# A nanobody against an archaeal tRNA synthetase domain

Our starting design is a nanobody that sits across a mostly helical face of an aminoacyl-tRNA synthetase class I anticodon-binding domain-containing protein from a Candidatus Bathyarchaeota archaeon.

Target: MKAVTLTPQEAEAVKALMDALRAAEGEDEFQSAVFDVARAAGMRPGKLFRVLYQILLGRPQGPRFGPYVVAMGKESVIRELEKTVSGR

Starting nanobody: QVQLQESGGGLVQAGGSLRLSCAASGSISSIKEMDWDRQAPGKQRELVATIISDDWIIYADSVKGRFTISRDNAKNTVYLQMNSLKPEDTAVYYCNAFISARGRAPKSYWGQGTQVTVSS

Here is the predicted structure of the unmutated complex.
Amino acid sequence: MKAVTLTPQEAEAVKALMDALRAAEGEDEFQSAVFDVARAAGMRPGKLFRVLYQILLGRPQGPRFGPYVVAMGKESVIRELEKTVSGR
Amino acid sequence: QVQLQESGGGLVQAGGSLRLSCAASGSISSIKEMDWDRQAPGKQRELVATIISDDWIIYADSVKGRFTISRDNAKNTVYLQMNSLKPEDTAVYYCNAFISARGRAPKSYWGQGTQVTVSS
Repeated sequence: MKAVTLTPQEAEAVKALMDALRAAEGEDEFQSAVFDVARAAGMRPGKLFRVLYQILLGRPQGPRFGPYVVAMGKESVIRELEKTVSGR
Repeated sequence: QVQLQESGGGLVQAGGSLRLSCAASGSISSIKEMDWDRQAPGKQRELVATIISDDWIIYADSVKGRFTISRDNAKNTVYLQMNSLKPEDTAVYYCNAFISARGRAPKSYWGQGTQVTVSS
């Protein structure tokens, strides 16, 4: 998909999410990580979900995030997120 | 222990309206997200509308402007007002919620689904 340009706040949140995903196991923990990261960053959870779907799917919405990470594999998702963060 | 119960489905003519309800009950500490999905015969389940705990709302493009998601926090209930219904809206509509039960990590819960049939 096309590269996504992130604001500094969004980039920091995505970086924190990559760390949270590394520590998480299973779809519910992957889902919870988005809410936890958004809270810590002072960001609306919905905004963080939209950023993630833009990066991963090229659109502002998609399937539930937790199951998506399970289906694609967490290392694959983290790698894709890292590309976007480093290319900003 | 959390349960989701859907209601409001049925048969309606094109151009008509329906209002779906999904009530969450049980030992609920917080509701992080409530969603409506739908699945037509032979198709994959798709997200229709989402309401996040901070009232951020997302709609599928196919329903934007016609459907409205809302909730009543006092009743732990989410609604889907479906206006200007089209035959292509025919599907089983599922309620899904990401809920933290008392003292426990959040997990996903699903309703059984309610049939919506839109005739021409």

Numbering runs sequentially along each chain, without an antibody scheme. Every structure and change in binding here comes from computation on predicted interfaces, not from measurement.

The nanobody's CDR1 and CDR3 meet the helix carrying target Q31, S32 and F35. CDR2 stretches from target R44 to Q61, while nanobody D35, N96 and W110 gather around target R64.

## Around the Q31 helix and R64

We begin with E33→Q in CDR1, where the glutamate hydrogen-bonds to target Q31. The variant ranks better and becomes the current lead. Glutamine keeps the bond, so the benefit may come from shedding a charge that has no salt-bridge partner.

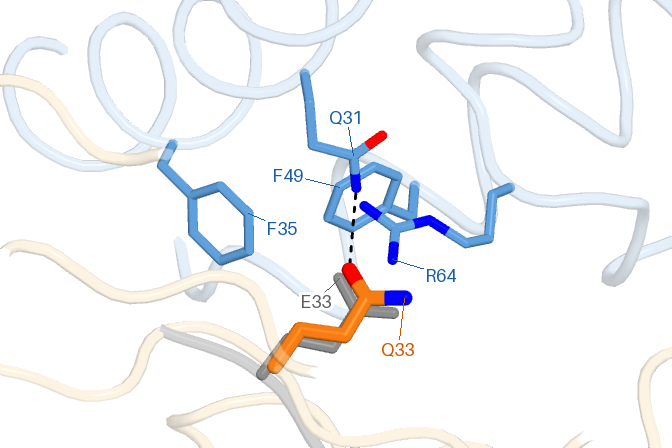
E33→Q near target Q31, F35, F49 and R64, with the old side chain gray, the new one orange and target residues blue. Each close-up shows one of several predicted models, with close polar atoms joined by dashes; a bond that most other predictions lack is treated as absent in the text.

Next comes K32→R + S53→T + F98→M. K32 rests on target F35, S53 grazes target F35 and P45, and F98 lies against target D28, Q31, S32 and F35. The modelled interface deteriorates sharply. Arginine adds hydrogen bonding to target S32 and a salt bridge to target D36, methionine keeps the ring's partners, and threonine makes no lasting contact. Losing the rigid ring may matter, but we cannot separate the swaps.

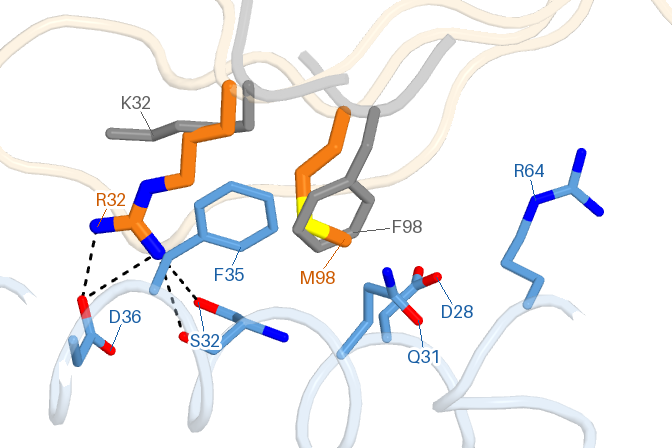
F98→M and K32→R beside target D28, Q31, S32, F35 and D36.

Q33→S + I58→Q + S108→E changes residues that bond to target Q31, lean on target Q61 and make a backbone hydrogen bond to target D28, respectively. This variant ranks far worse, with no reliable placement on the target. Serine may be too short, or glutamate may repel target D28.

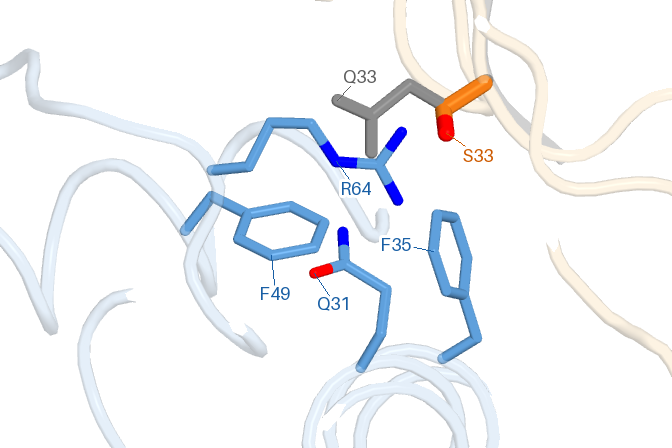
Q33→S near target Q31, F35, F49 and R64, overlaid on the earlier design's pose.

Q33→V alters only the partner of target Q31. It is predicted to be very damaging, and the pose becomes uncertain. Valine's side chain cannot hydrogen-bond, which suggests this position needs a polar tip with some reach.

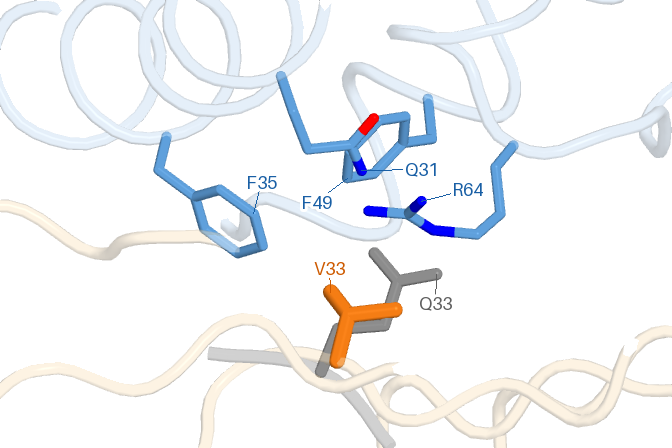
Q33→V near target Q31, F35, F49 and R64.

Now take K32→R + Y59→V + S108→N. K32 lies on target F35, Y59 brushes target Q61, and the S108 backbone bonds to target D28. The variant is predicted to bind more weakly. Arginine again reaches target S32 and D36, valine still brushes Q61, and nanobody I52 picks up target G46. However, position 108 loses its bond and nanobody N96 stops packing against target R64, which may outweigh those gains.

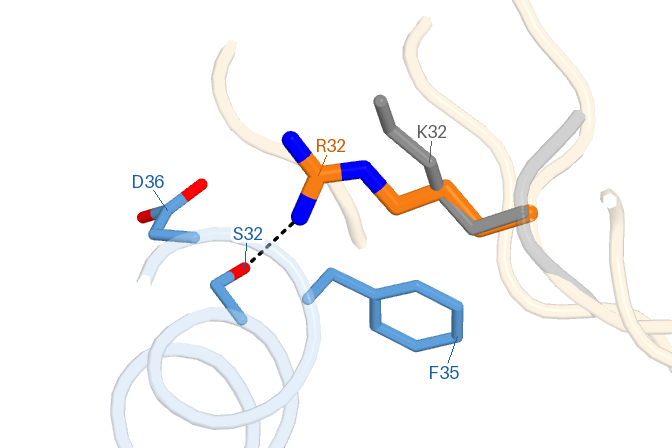
K32→R beside target S32, F35 and D36.

N96→G removes a side chain that, in the current lead, both touches and hydrogen-bonds to target R64. The variant ranks far worse and cannot be placed with confidence. Glycine probably leaves a gap beside the arginine and may loosen the base of CDR3.

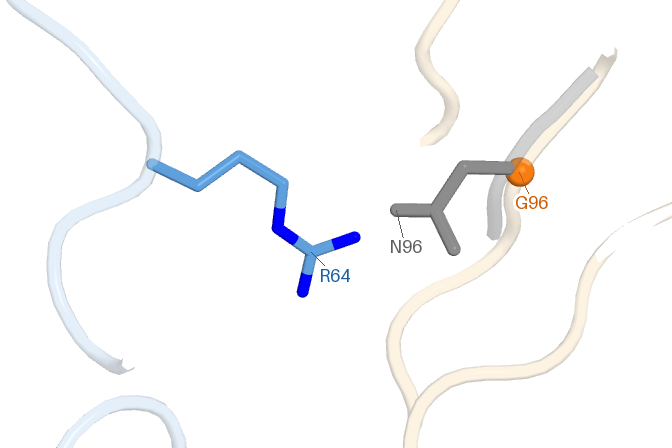
N96→G near target R64, overlaid on the earlier design's pose.

S108→W puts a large ring where serine bonds through its backbone to target D28. This is predicted to weaken binding greatly. The bond survives and tryptophan presses against target Q31 and R64, but nanobody N96 loses its hydrogen bond to R64. The ring may be crowding a polar corner.

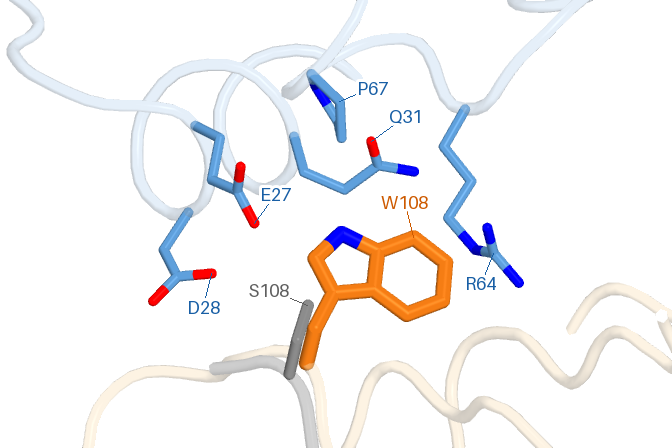
S108→W among target E27, D28, Q31, R64 and P67.

F98→I replaces the ring spread over target D28, Q31, S32 and F35. The modelled interface deteriorates badly, leaving no trustworthy pose. A branched side chain probably cannot cover this helix as a flat ring does.

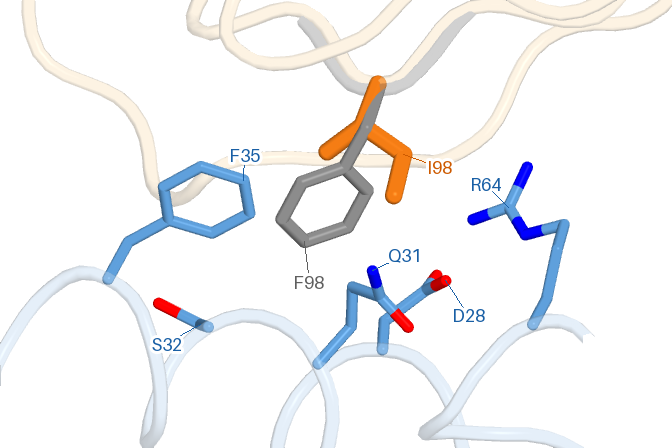
F98→I near target D28, Q31, S32, F35 and R64, overlaid on the earlier design's pose.

## The Q61 loop and the flanks of F35

I58→Q, on its own, changes the CDR2 residue leaning on target Q61. It is predicted to bind much more tightly and becomes the current lead. Glutamine keeps that contact and hydrogen-bonds to the backbone of target G62, while nanobody W56 gains target Y53. An amide seems to suit the loop's available backbone, a benefit hidden in the earlier triple swap.

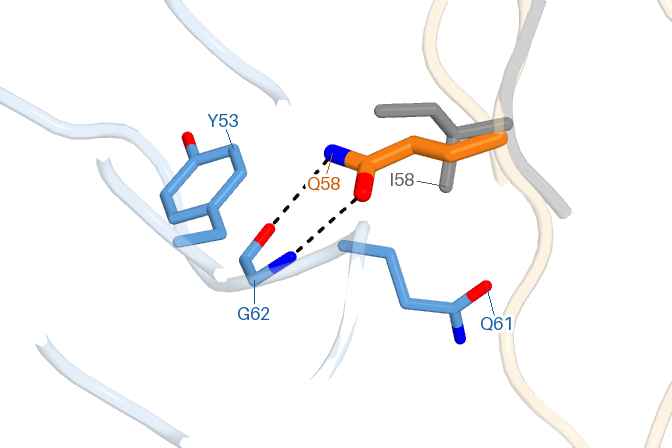
I58→Q beside target Y53, Q61 and G62.

S53→M lengthens a residue that only skims target F35 and P45. The variant ranks worse. Methionine settles on F35 and nanobody D55 meets target R44, but nanobody D54 loses target P45 and its bond to the target G46 backbone. In this background, the apparent loop shift may cost more than it earns.

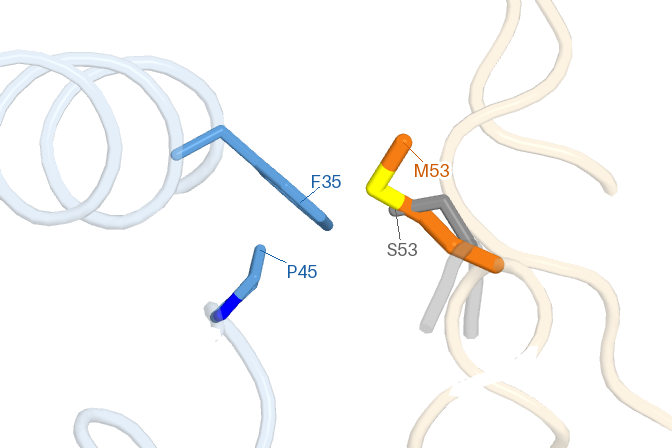
S53→M beside target F35 and P45.

K32→L replaces the lysine resting on target F35. The swap is predicted to be highly damaging, and no dependable pose emerges. Leucine ought to suit an aromatic neighbor, so the contacts do not explain this.

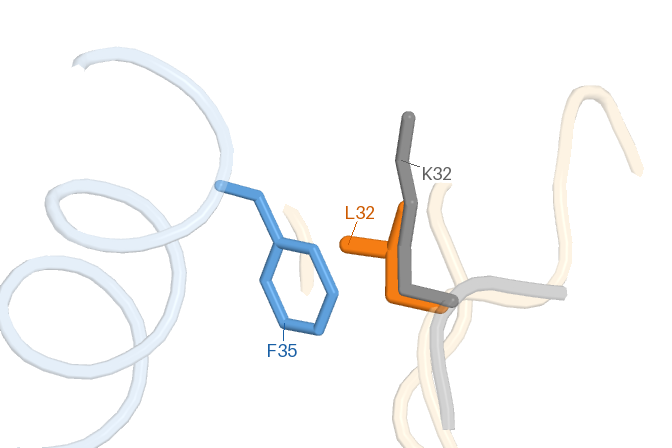
K32→L near target F35, overlaid on the earlier design's pose.

K107→Y changes a CDR3 lysine lying against target D28. It ranks far worse, with the binding position in doubt. A positive charge near that aspartate may be useful, although no salt bridge is modelled.

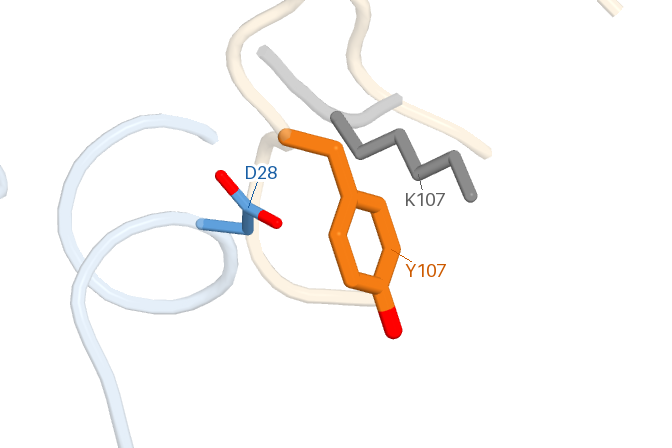
K107→Y near target D28, overlaid on the earlier design's pose.

In I52→W + D54→G + K107→F, I52 touches target F49, D54 contacts target R44, P45 and the G46 backbone, and K107 meets target D28. Predicted binding is much weaker, and the placement is unreliable. Excess bulk, a more flexible CDR2 or the lost lysine could each contribute.

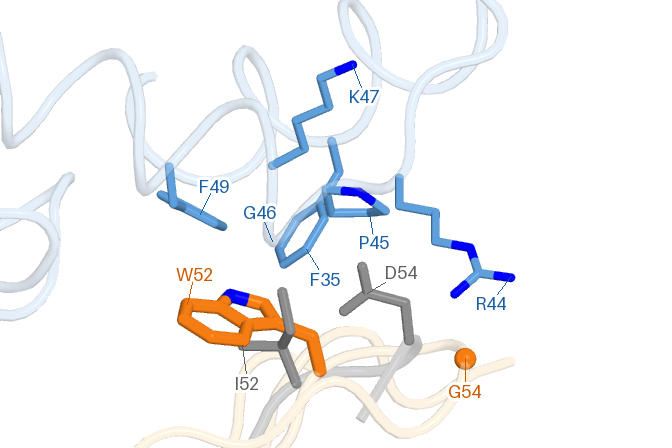
I52→W and D54→G near target F35, R44, P45, G46, K47 and F49.

Y59→I changes a residue in only glancing contact with target Q61. It is predicted to be tolerated, ranking about level, and we keep the current lead. A backbone hydrogen bond to Q61 appears without evident benefit, so the tyrosine ring seems dispensable.

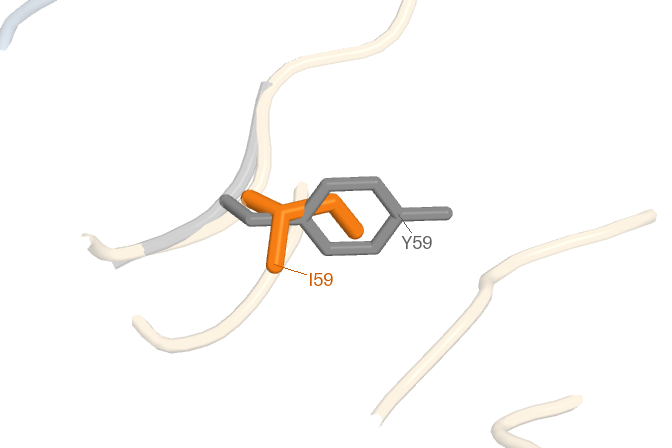
Y59→I, with no target residue close enough to be drawn.

M34→A + I52→V + P106→N spans all three CDRs. M34 has no consistent target contact, I52 touches target F49, and P106 skims target D28 and S32. The modelled interface improves, and all three swaps enter the current lead. Valine meets both target F35 and F49, asparagine hydrogen-bonds to target S32, and alanine stays out of contact. Meanwhile, nanobody L47 leaves target P63, K107 eases off D28, and N96 loses its bond to R64. A closer fit to the helix may compensate, though no single swap can take credit.

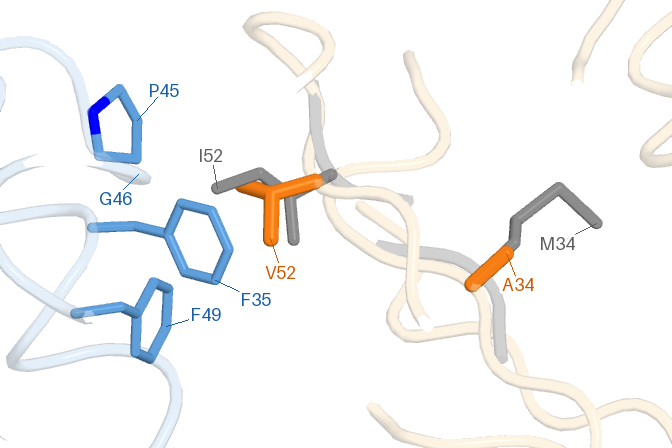
I52→V and M34→A near target F35, P45, G46 and F49.

## The D28 edge and the R44–G46 turn

K107→G removes a side chain that now only brushes target D28. The variant ranks far worse and has no convincing pose. So light a contact hardly explains that; lysine may contribute through its charge or by supporting the loop's shape.

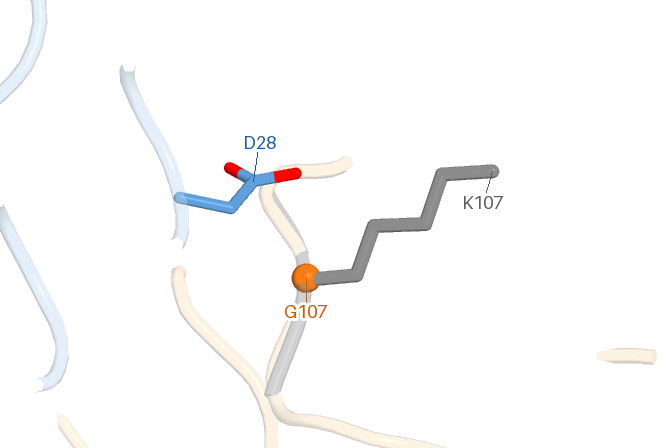
K107→G near target D28, overlaid on the earlier design's pose.

Consider I28→D + K32→L + S53→M. Nanobody I28 makes no regular contact, K32 lies on target F35, and S53 grazes target F35 and P45. Predicted binding is essentially unchanged, so the current lead stays. The new aspartate remains out of contact, while leucine and methionine both meet F35. Nanobody D54 loses target R44, P45 and G46, and nanobody D55 picks up R44. Leucine's earlier penalty apparently depends on the surrounding sequence.

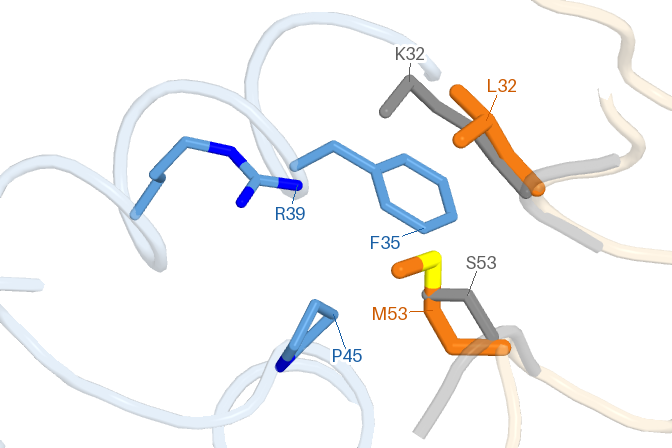
S53→M and K32→L near target F35, R39 and P45.

S53→M alone, on this newer lead, again replaces the serine skimming target F35 and P45. It ranks about the same and is not kept. Methionine meets F35, and nanobody D55 takes over from D54 at target R44 and the G46 backbone. That handover may soften the cost, though the preceding variant holds level without the bond.

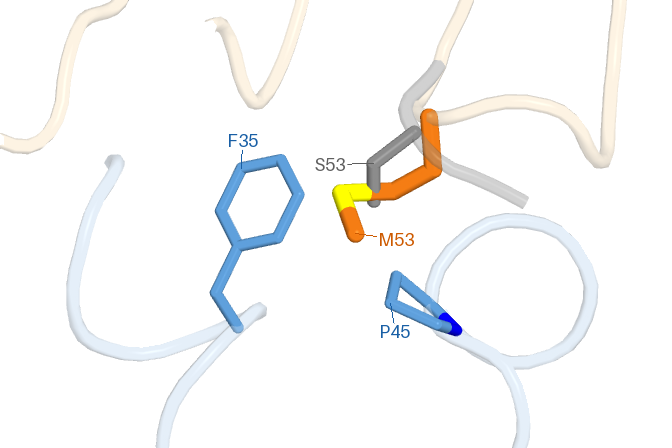
S53→M beside target F35 and P45.

D54→Y replaces the aspartate that lies against target R44 and P45 and bonds to the G46 backbone. It is predicted to weaken binding severely. Tyrosine finds no stable target contact. A compact carboxylate probably suits this turn, with its arginine and accessible backbone, better than a bulky ring.

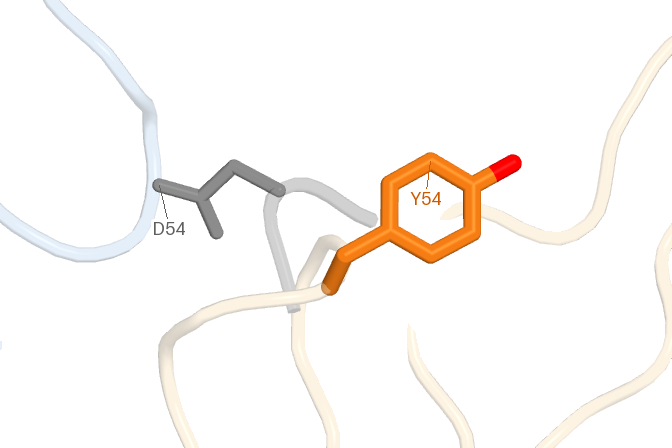
D54→Y with the old nanobody overlaid on the new pose and no target residue close enough to be drawn.

## The whole interface

The best design carries E33→Q + M34→A + I52→V + I58→Q + P106→N. It ranks far better than the start, and its interface is predicted with confidence.

Final nanobody: QVQLQESGGGLVQAGGSLRLSCAASGSISSIKQADWDRQAPGKQRELVATIVSDDWIQYADSVKGRFTISRDNAKNTVYLQMNSLKPEDTAVYYCNAFISARGRANKSYWGQGTQVTVSS

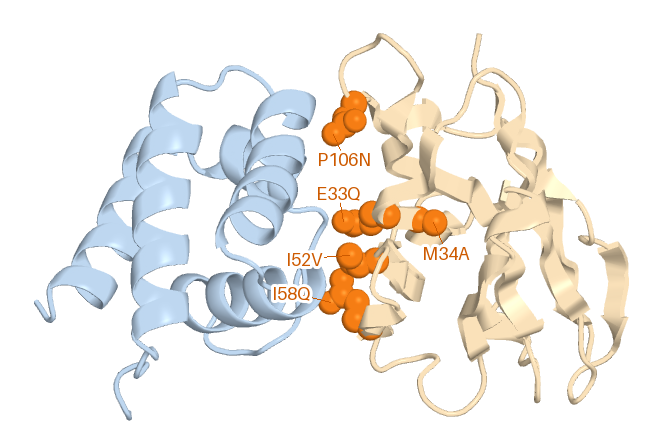
The final complex, with the target pale blue, the nanobody pale orange and side chains that differ from the start as orange spheres.

What does this target want? Along the Q31 helix, the predictions favor a nanobody with an aromatic ring at 98 and a long, neutral hydrogen-bonding side chain at 33. They also favor V52 against target F35 and F49 and N106 at target S32, though only as a package with A34. Lysine remains the safest choice at 32 and 107.

In CDR2, they favor glutamine at 58 for the target G62 backbone and aspartate at 54 for the R44–G46 turn. Nanobody W56, never varied, covers target G46, R50 and Y53. Target R64 is held by salt bridges from nanobody D35 and D37 and by packing from W110, all likewise untested, together with N96.

The predictions argue against glycine at 96 or 107, large rings at 54, 107 or 108, valine at 33 and isoleucine at 98. Extra contact alone is a poor guide here: R32, M53 and W108 all add some, yet no variant carrying them ranks better than its lead.